Client: I have an antibody, shown as its heavy and light variable domains, and a target: a DUF2533 domain-containing protein from Bacillaceae.
Target sequence: MEEVHKAISRHSQGQHEEVRTFIQLDASREQKIEEAITKCENKQPFSVSKINEITIKMNTMAKKVNLPLRQSVTPEMVREFVEKKNNG
Starting binder, heavy then light: VH: EVQLVESGGGLVQPGGSLRLSCAASGFDISDQEIHWVRQAPGKGLEWVASISVEDDLLSYADSVKGRFTISADTSKNTAYLQMNSLRAEDTAVYYCARLAWFIRRLGNDKYYWGQGTLVTVSS VL: DIQMTQSPSSLSASVGDRVTITCRASQSISRYLAWYQQKPGKAPKLLIYSAGNQQSGVPSRFSGSRSGTDFTLTISSLQPEDFATYYCQQTLFLPFTFGQGTKVEIK

The predicted pose of the binder on its target:
């Protein structure tokens, strides 16, 4: 009886913490995307590797708790975004 | 140019089956999520199903679970919705959509809906 | 499943009016909410993503905001081309549920 209640409570708490971590990772990923965009706008070298380290971590969590997946970011996506922004 | 084109809609009797196709061009569905969303005449939007081909992840709304099957053929760059045991309440315009960036700044220009295909389930 | 409750179901307003449409989530969805515009016979068009971010090419009169689980789409000065049905959609948990829609009619 007590062990079943403890297991259910820990499972529920674990899911809430994973959703919170997912949301925090998503915000961090968006900040890294903004940094890449800024570098691209300034014609500086930029990398998407730090963005995609977060993408992978988010997707691993998302499969566990039925959250939506995130697509990997490519350098071309960043360049296309900056080109669209500048042109209009 | 990125396009999603639905086909395969039509008139069908209750209990019947129909297969919808979502042909993609301008991008490769193998690393994307494809979604089906439907809209009954005069009604709102209802999410139906999704497939992530790369991750082999399928999801369904409760209203269609067990009756509909989503799939993809990457060699044809096409997703499918097999609809079995159709009911009158399944009557709707069915849209396929690419929603992978639907909530994020980067990639929202990759958001696309097809124009829809009408499925009518009527005696 | 997360229920998304839109209000009002319909409204009528004059050109130039400020229009507000609300959407309430049955549980926390953080900022994971989109707003769509749909005109008759057309696919939905994304207006606002992540609760308050304007999609590219969308007129500046469209804005979104969040307070807890309450989300608002505002049209600051209604134009004749804005008569349409508007939907919110939560995008955190599968299944991605939509609000029932708000029909905006121009007087």
């Amino acid at each position: 009886m007590e062990e079943v209640h403890k297991a259910i409570s820990r499972h529920s708490q674990g899911q809430h913490e994973e959703v919170r971590t997912f949301i925090q990772l998503d915000a961090s990923r968006e900040q890294k995307i903004e940094e890449a965009i800024t570098k691209c706008e300034n014609k500086q070298p930029f990398s998407v590797s730090k963005i995609n380290e977060i993408t992978i971590k988010m997707n691993t969590m998302a499969k566990k708790v039925n959250l939506p997946l995130r697509q990997s970011v490519t350098p071309e996506m960043v360049r296309e975004f900056v080109e669209k922004k500048n042109n209009g | 140019e990125v396009q999603l084109v639905e086909s395969g809609g039509g008139l069908v009797q209750p209990g019947g089956s129909l297969r919808l196709s979502c042909a993609a061009s301008g991008f490769d569905i193998s690393d994307q999520e494809i979604h089906w969303v439907r809209q009954a005449p005069g009604k709102g939007l209802e999410w139906v199903a999704s497939i992530s081909v790369e991750d082999d992840l399928l999801s369904y709304a409760d209203s269609v679970k067990g009756r509909f099957t989503i799939s993809a053929d990457t060699s044809k760059n096409t997703a499918y919705l097999q609809m079995n045991s159709l009911r009158a309440e399944d009557t709707a315009v069915y849209y396929c959509a690419r929603l992978a960036w639907f909530i994020r700044r980067l990639g929202n220009d990759k958001y696309y809906w097809g124009q829809g295909t009408l499925v009518t389930v009527s005696s | 499943d997360i229920q998304m409750t839109q209000s009002p179901s319909s409204l009528s307003a004059s050109v130039g009016d400020r229009v507000t449409i609300t959407c309430r989530a049955s549980q926390s969805i953080s900022r994971y909410l989109a707003w769509y515009q749909q005109k008759p016979g057309k696919a939905p068009k994304l207006l606002i993503y992540s609760a308050g971010n304007q999609q590219s090419g969308v007129p500046s009169r469209f804005s979104g905001s969040r307070s807890g689980t309450d989300f608002t789409l505002t049209i600051s000065s209604l134009q004749p081309e804005d008569f349409a049905t508007y939907y919110c959609q939560q995008t955190l948990f599968l299944p991605f549920t939509f609000g029932q829609g708000t029909k905006v009619e121009i007087k």
Where does the antibody sit?

Consultant: It sits across target helices and the loop from Asn66 to Val73. The surface mixes greasy residues, such as Phe22, Ile23, Ile33 and Phe81, with acids (Asp26, Glu30, Glu34) and lysines (Lys63, Lys84, Lys85). Residues are numbered straight along each chain. The structures and binding effects here are computed, not measured, and may be wrong. Each design is compared with the reference, the best one so far.

Client: Say we engineer heavy D31Y, in CDR-H1, and heavy D55E, in CDR-H2, into the binder. Gain, loss, or no real change in binding?

Consultant: Gain, and a large one by prediction; this design becomes the reference. Heavy Asp31 only grazes target Gln71, whereas Tyr31 makes a hydrogen bond to it through its backbone. Heavy Asp55 already has a salt bridge with target Lys63 and packs on Leu69. Glu55 keeps both and adds a hydrogen bond to Asn59. The longer acid probably reaches further without giving up its charge, but the substitutions come together, so neither can claim the gain.

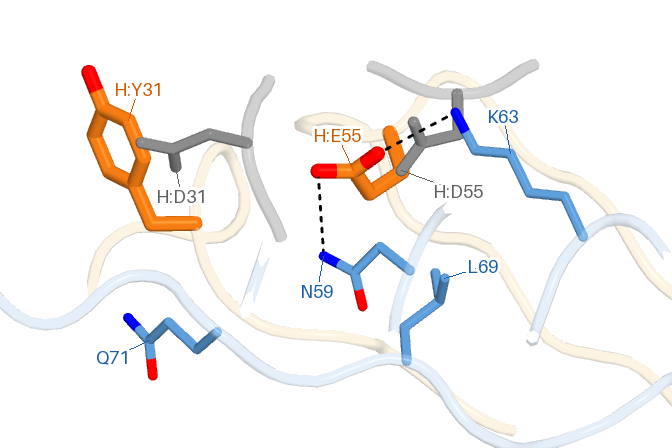
Heavy D31Y and D55E near target Asn59, Lys63, Leu69 and Gln71, with the old side chains gray, the new ones orange and the target's blue. Throughout, dashed lines are the polar contacts of just the one model drawn; the text follows the consensus of the predictions, so the two can differ.

Client: For my report I need a short answer: what is the expected effect of heavy A100D and F102I, both in CDR-H3?

Consultant: Expected to have no real effect, so the reference stays. Heavy Ala100 and Phe102 have no lasting contact with the target. Asp100 merely brushes Gln71, while Ile102 packs against Arg29 and Arg70. Elsewhere, heavy Glu55 loses its hydrogen bond to Asn59, and heavy Trp101 loses its packing on Leu69 and Arg70. The new contacts may simply offset the lost ones.

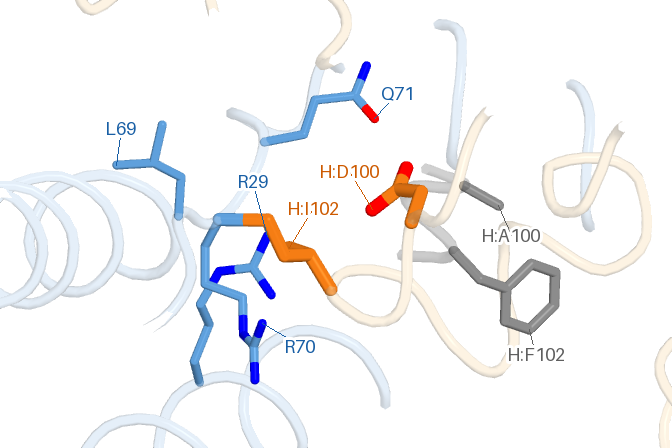
Heavy A100D and F102I near target Arg29, Leu69, Arg70 and Gln71, with the old binder laid onto the new pose.

Client: If the binder carried heavy E54G, in CDR-H2, and light R31K, in CDR-L1, would its binding get stronger?

Consultant: No, it is predicted to weaken, and the reference stays. Light Arg31 forms a salt bridge with target Glu30; Lys31 has the same charge but makes no lasting contact. Heavy Glu54 touches Gln71 and Ser72 only lightly, and Gly54 gives that up. The binder also shifts, costing heavy Glu55 its contacts with Asn59 and heavy Trp101 its packing on Leu69. The lost salt bridge is a plausible contributor, not a proven one.

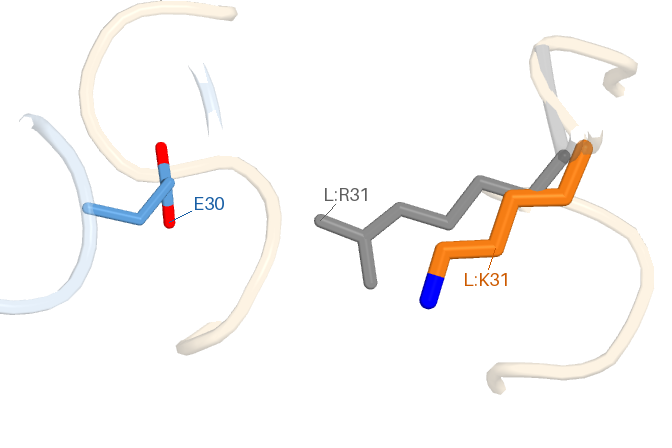
Light R31K facing target Glu30.

Client: Say we engineer heavy L106F, in CDR-H3, with light S30A and Y32F, in CDR-L1. Gain, loss, or no real change?

Consultant: Loss, and a large one by prediction; the reference is unchanged. In the reference, heavy Leu106 has no lasting contact, and Phe106 gains packing on target Phe81. Light Ala30 still packs on Ile23, as Ser30 does. Light Tyr32 packs on Ile23 and hydrogen-bonds to Asp26; Phe32 keeps the packing but, lacking the hydroxyl, loses the hydrogen bond. Heavy Gln32 gains packing on Gln71, while heavy Trp101 loses Leu69. The missing polar contact may matter, though the design does not isolate it.

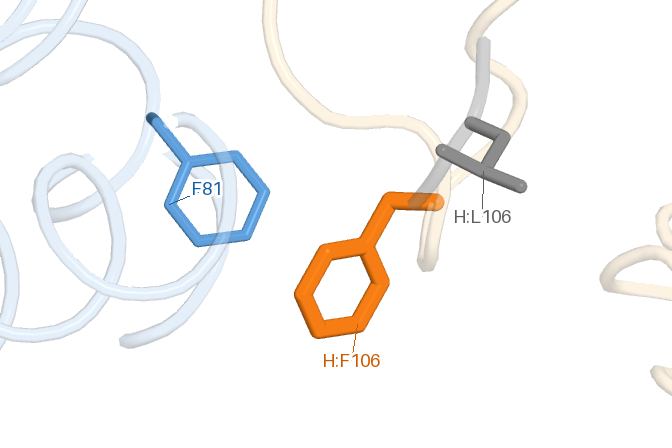
Heavy L106F beside target Phe81, with the old binder laid onto the new pose.

Client: A short answer again: what is the expected effect of light Y32F, in CDR-L1, with light L92I, in CDR-L3?

Consultant: Expected to diminish binding greatly, so the reference stays. Light Tyr32 has the contacts just described, and light Leu92 packs on target Phe22, Ile23 and Leu67. With both replaced, the model cannot place the binder with confidence, so the new contacts explain nothing. Y32F now appears in two poorly predicted designs, each time in company, which is a hint rather than proof.

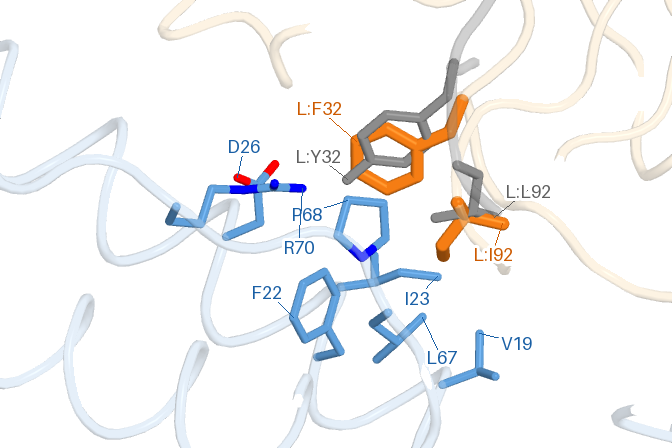
Light Y32F and L92I near target Val19, Phe22, Ile23, Asp26, Leu67, Pro68 and Arg70.

Client: If the binder carried heavy E55D and L57V, in CDR-H2, and heavy W101Q, in CDR-H3, would binding get stronger?

Consultant: No, it is predicted to stay about the same, and the reference stays too. The shorter heavy Asp55 keeps its packing on target Leu69 but loses its contacts with Asn59 and Lys63. Val57 still packs on Leu69, as Leu57 does. Trp101 packs on Leu69 and Arg70; Gln101 instead hydrogen-bonds to the backbone of Leu69. Heavy Phe102 also gains packing on Ile33, Val73 and Met77, which may balance the losses.

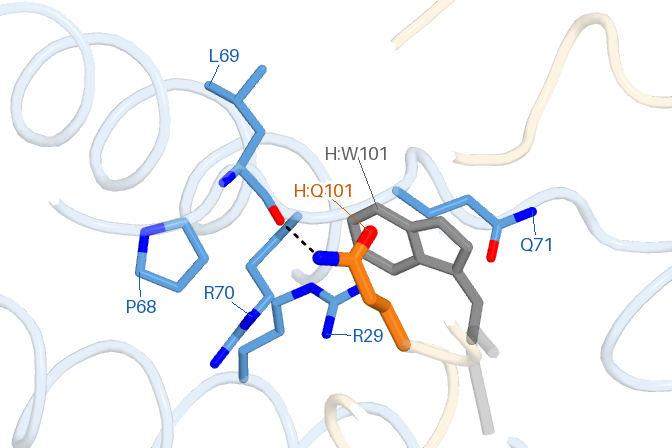
Heavy W101Q near target Arg29, Pro68, Leu69, Arg70 and Gln71.

Client: Say we engineer heavy E54N, in CDR-H2, with heavy F102V and I103K, in CDR-H3. Gain, loss, or no real change?

Consultant: Loss, predicted to be large; the reference is kept. Heavy Asn54 touches target Gln71 and Ser72 as lightly as Glu54 does, and neither Phe102 nor Val102 has a lasting contact. Ile103 packs on Ile33, but Lys103 only skims Glu30. The pose moves, and heavy Glu55 loses Asn59 and its packing on Lys63. A charged side chain is probably a poor replacement for a greasy one beside Ile33.

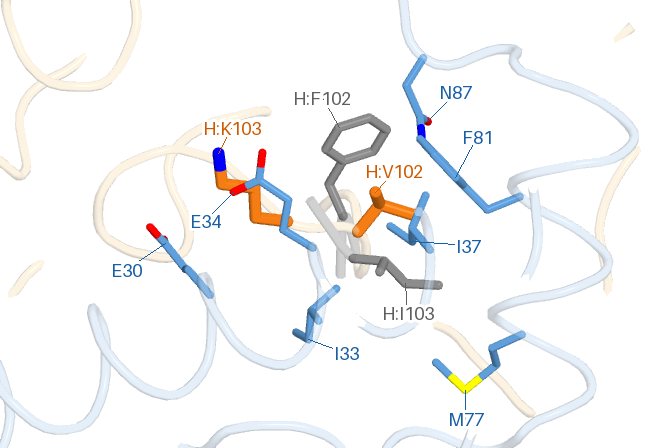
Heavy F102V and I103K near target Glu30, Ile33, Glu34, Ile37, Met77, Phe81 and Asn87.

Client: For the report, what is the expected effect of heavy F102W, in CDR-H3, with light Y32N, in CDR-L1?

Consultant: Expected to diminish binding greatly; the reference stands. Heavy Trp102 gains broad packing on target Ile33, Val73, Met77, Val78 and Phe81. In the shifted pose, heavy Ile103 also packs on Phe81 and heavy Arg104 forms a salt bridge with Asp26. Against that, light Asn32 loses Tyr32's contacts with Ile23 and Asp26, and heavy Trp101 loses Leu69 and Arg70. Losing the aromatic ring at light 32 may outweigh the new packing.

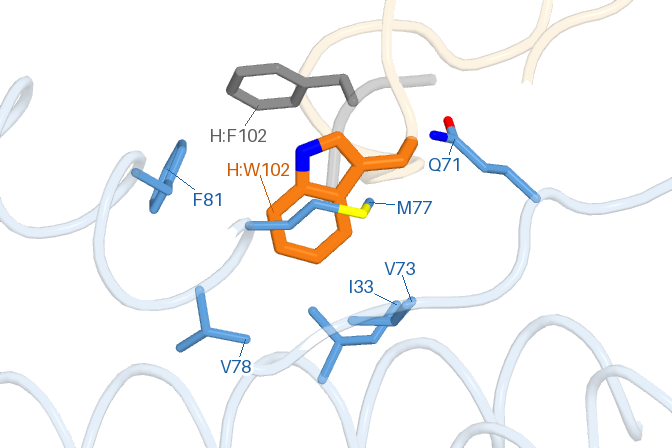
Heavy F102W near target Ile33, Gln71, Val73, Met77, Val78 and Phe81.

Client: If the binder carried heavy F102I, in CDR-H3, and light F96I, in CDR-L3, would it bind more strongly?

Consultant: No, it is predicted to weaken greatly, leaving the reference in place. Heavy Ile102 gains packing on target Gln71, but light Ile96 loses Phe96's packing on Pro68. Heavy Gln32 also packs on Gln71 and light Leu94 makes a backbone hydrogen bond to Asn66, while heavy Trp101 loses Leu69 and Arg70. F102I makes no real difference alongside A100D, so suspicion leans towards F96I, without settling it.

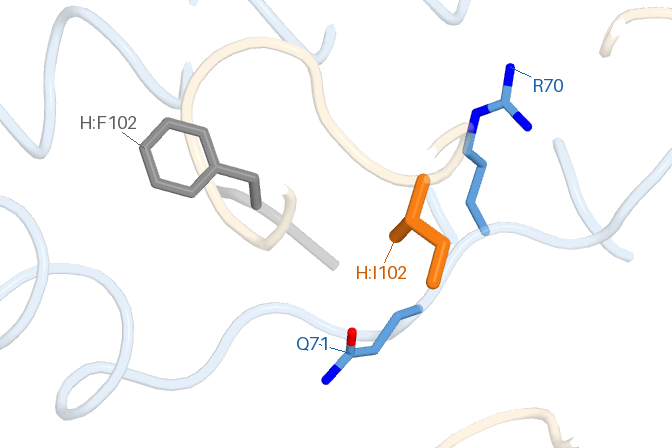
Heavy F102I near target Arg70 and Gln71, with the old binder laid onto the new pose.

Client: Say we engineer heavy F102R and light F96M, at those same positions. Gain, loss, or no real change?

Consultant: Loss, again a large one by prediction, and the reference stays. Heavy Phe102 has no lasting contact to lose, whereas light Phe96 packs on target Pro68. The model finds no trustworthy placement for the new design, so its contacts cannot explain the result.

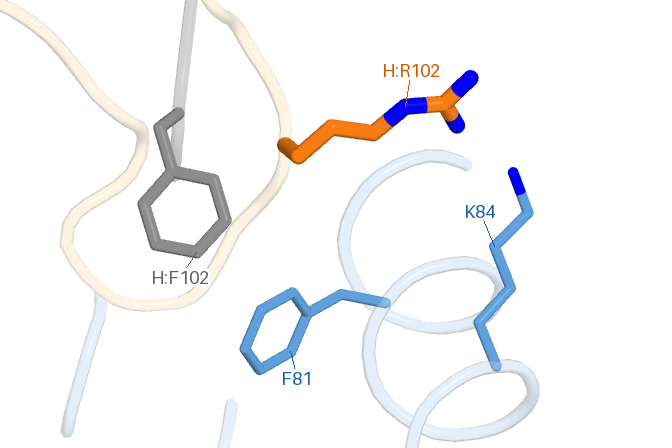
Heavy F102R near target Phe81 and Lys84.

Client: A short answer, please: what is the expected effect of heavy Y31L, in CDR-H1, heavy N108R, in CDR-H3, and light L94Y, in CDR-L3?

Consultant: Expected to diminish binding greatly; the reference does not change. Heavy Leu31 loses the backbone hydrogen bond to target Gln71. Arg108 gains packing on Met77, where Asn108 has no lasting contact. Light Tyr94 extends Leu94's packing from Asn66 to Leu67 and Pro68, but loses the backbone hydrogen bond with Asn66. Heavy Arg105 gains a backbone hydrogen bond to Glu30, yet heavy Lys110 comes near the like-charged Lys84. Further losses are heavy Glu55 to Asn59, heavy Trp101 to Leu69 and light Tyr32 to Ile23. Wider packing apparently does not make up for these losses.

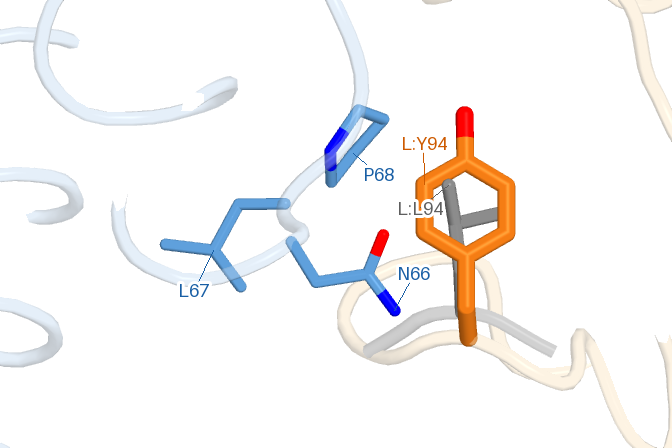
Light L94Y near target Asn66, Leu67 and Pro68.

Client: If the binder carried heavy W101Q, R104S and K110R, all in CDR-H3, would its binding get stronger?

Consultant: Yes, it is predicted to get plainly stronger, and this design becomes the new reference. Heavy Trp101 packs on target Leu69 and Arg70; Gln101 keeps Arg70 and hydrogen-bonds to the backbone of Gln71. Arg104 gives up its packing and salt bridge with Glu34, as Ser104 only grazes Ile33. Arg110 lightly touches Gln71 and Met77, where Lys110 has no lasting contact. A polar side chain at 101 seems to suit this loop, but the contacts do not fully explain the gain or divide it among the substitutions.

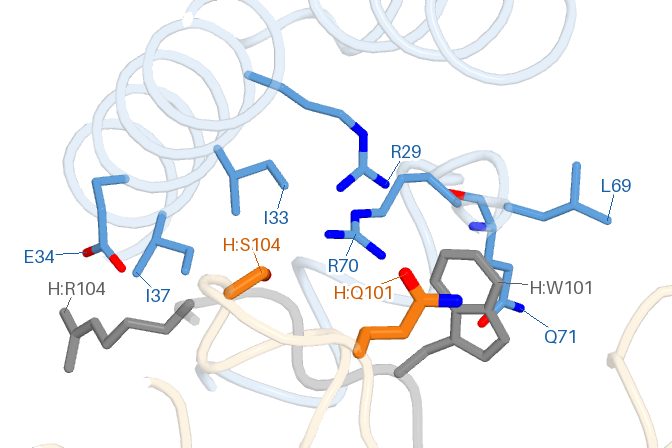
Heavy W101Q and R104S near target Arg29, Ile33, Glu34, Ile37, Leu69, Arg70 and Gln71.

Client: Say we engineer heavy S52F, in CDR-H2, and heavy R105T, in CDR-H3. Gain, loss, or no real change?

Consultant: Loss, by prediction, so the reference stays. Heavy Phe52 packs on target Leu69 and Arg70, where Ser52 only brushes Leu69. Arg105 has a salt bridge with Glu34 and packs on Phe81, despite lying near the like-charged Lys85. Thr105 has only a backbone hydrogen bond to Glu30. The pose shifts: heavy Phe102 gains Val73, Met77 and Phe81, while heavy Glu33 loses Leu69 and Glu55 loses Asn59. Losing the positive charge opposite Glu34 is a likely contributor.

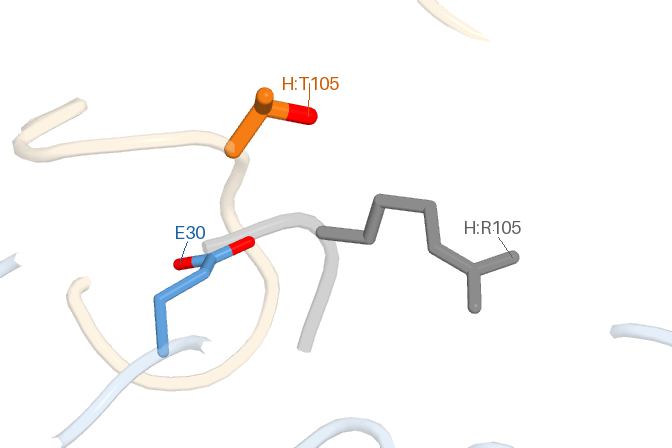
Heavy R105T near target Glu30, with the old binder laid onto the new pose.

Client: What is the expected effect of heavy E33D, in CDR-H1, heavy R105T, in CDR-H3, and light F93L, in CDR-L3?

Consultant: Expected to diminish binding; the reference holds. Heavy Thr105 again trades the salt bridge with target Glu34 for a backbone hydrogen bond to Glu30. The shorter Asp33 barely reaches Leu69, on which Glu33 packs. Light Leu93 keeps Leu67 but exchanges Val19 for Asn66. Heavy Gln32 swaps its hydrogen bond to Gln71 for packing, light Leu92 swaps Phe22 for Val19, and light Tyr32 loses its packing on Asp26. R105T has now accompanied a predicted loss twice, which strengthens the case for Arg105 without isolating it.

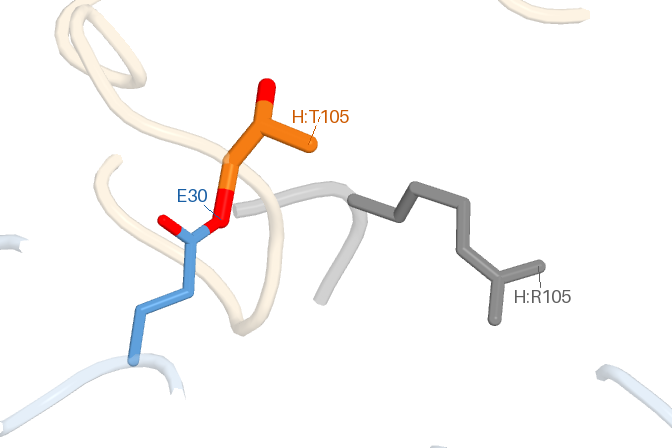
Heavy R105T near target Glu30 in the design that also carries E33D and F93L, with the old binder laid onto the new pose.

Client: If the binder carried heavy L57F, in CDR-H2, light Y32S, in CDR-L1, and light F93L, in CDR-L3, would binding get stronger?

Consultant: No, it is predicted to weaken greatly, and the reference stays. Heavy Phe57 keeps Leu57's packing on target Leu69 and adds Lys63 and Asn66. Light Leu93 keeps Phe93's contacts with Val19 and Leu67. Light Ser32, however, loses Tyr32's packing on Ile23 and its hydrogen bond to Asp26, which it now only grazes. Heavy Gln32 loses Gln71, heavy Glu55 loses Asn59 and light Leu92 loses Phe22. The small Ser32 probably cannot do the work of an aromatic ring.

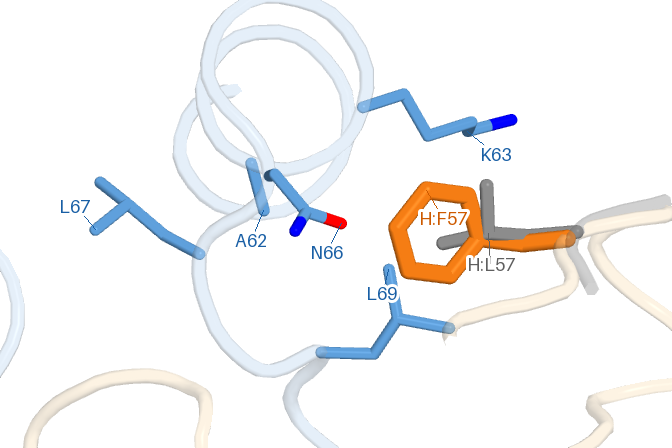
Heavy L57F near target Ala62, Lys63, Asn66, Leu67 and Leu69.

Client: Which design is the overall best?

Consultant: The one that combines heavy D31Y, D55E, W101Q, R104S and K110R. It is predicted to bind far better than the starting antibody.
Final binder, heavy then light: VH: EVQLVESGGGLVQPGGSLRLSCAASGFDISYQEIHWVRQAPGKGLEWVASISVEEDLLSYADSVKGRFTISADTSKNTAYLQMNSLRAEDTAVYYCARLAQFISRLGNDRYYWGQGTLVTVSS VL: DIQMTQSPSSLSASVGDRVTITCRASQSISRYLAWYQQKPGKAPKLLIYSAGNQQSGVPSRFSGSRSGTDFTLTISSLQPEDFATYYCQQTLFLPFTFGQGTKVEIK

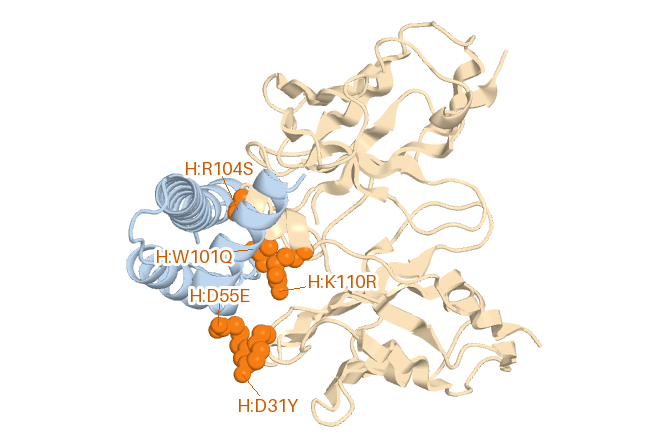
The whole final complex, target pale blue and binder pale orange, with the side chains that differ from the start as orange spheres.

Client: What does this target want from a binder?

Consultant: The predictions favor keeping light Tyr32, which joins an aromatic ring to a polar contact at Ile23 and Asp26; Phe, Asn and Ser all appear in much weaker designs, though never alone. They also favor greasy light-chain residues along the groove: Leu92 by Phe22, Ile23 and Leu67, Phe93 by Val19 and Leu67, and Phe96 by Pro68.

On the heavy chain, they favor Arg105 opposite Glu34, a greasy residue at 103 near Ile33, and Leu106 among Ile33, Met77 and Phe81. Gln101 suits the Leu69 to Gln71 loop, in designs that hold level or improve. Glu55 can reach Asn59 and Lys63, but the preference is soft, since a design with Asp55 holds level. Position 102 gives no clear rule.

What to avoid is a lysine at heavy 103, the loss of Arg105's charge, and trading light Tyr32 for extra packing elsewhere. Most of these substitutions are modelled in groups, so each lesson is a lead to test singly.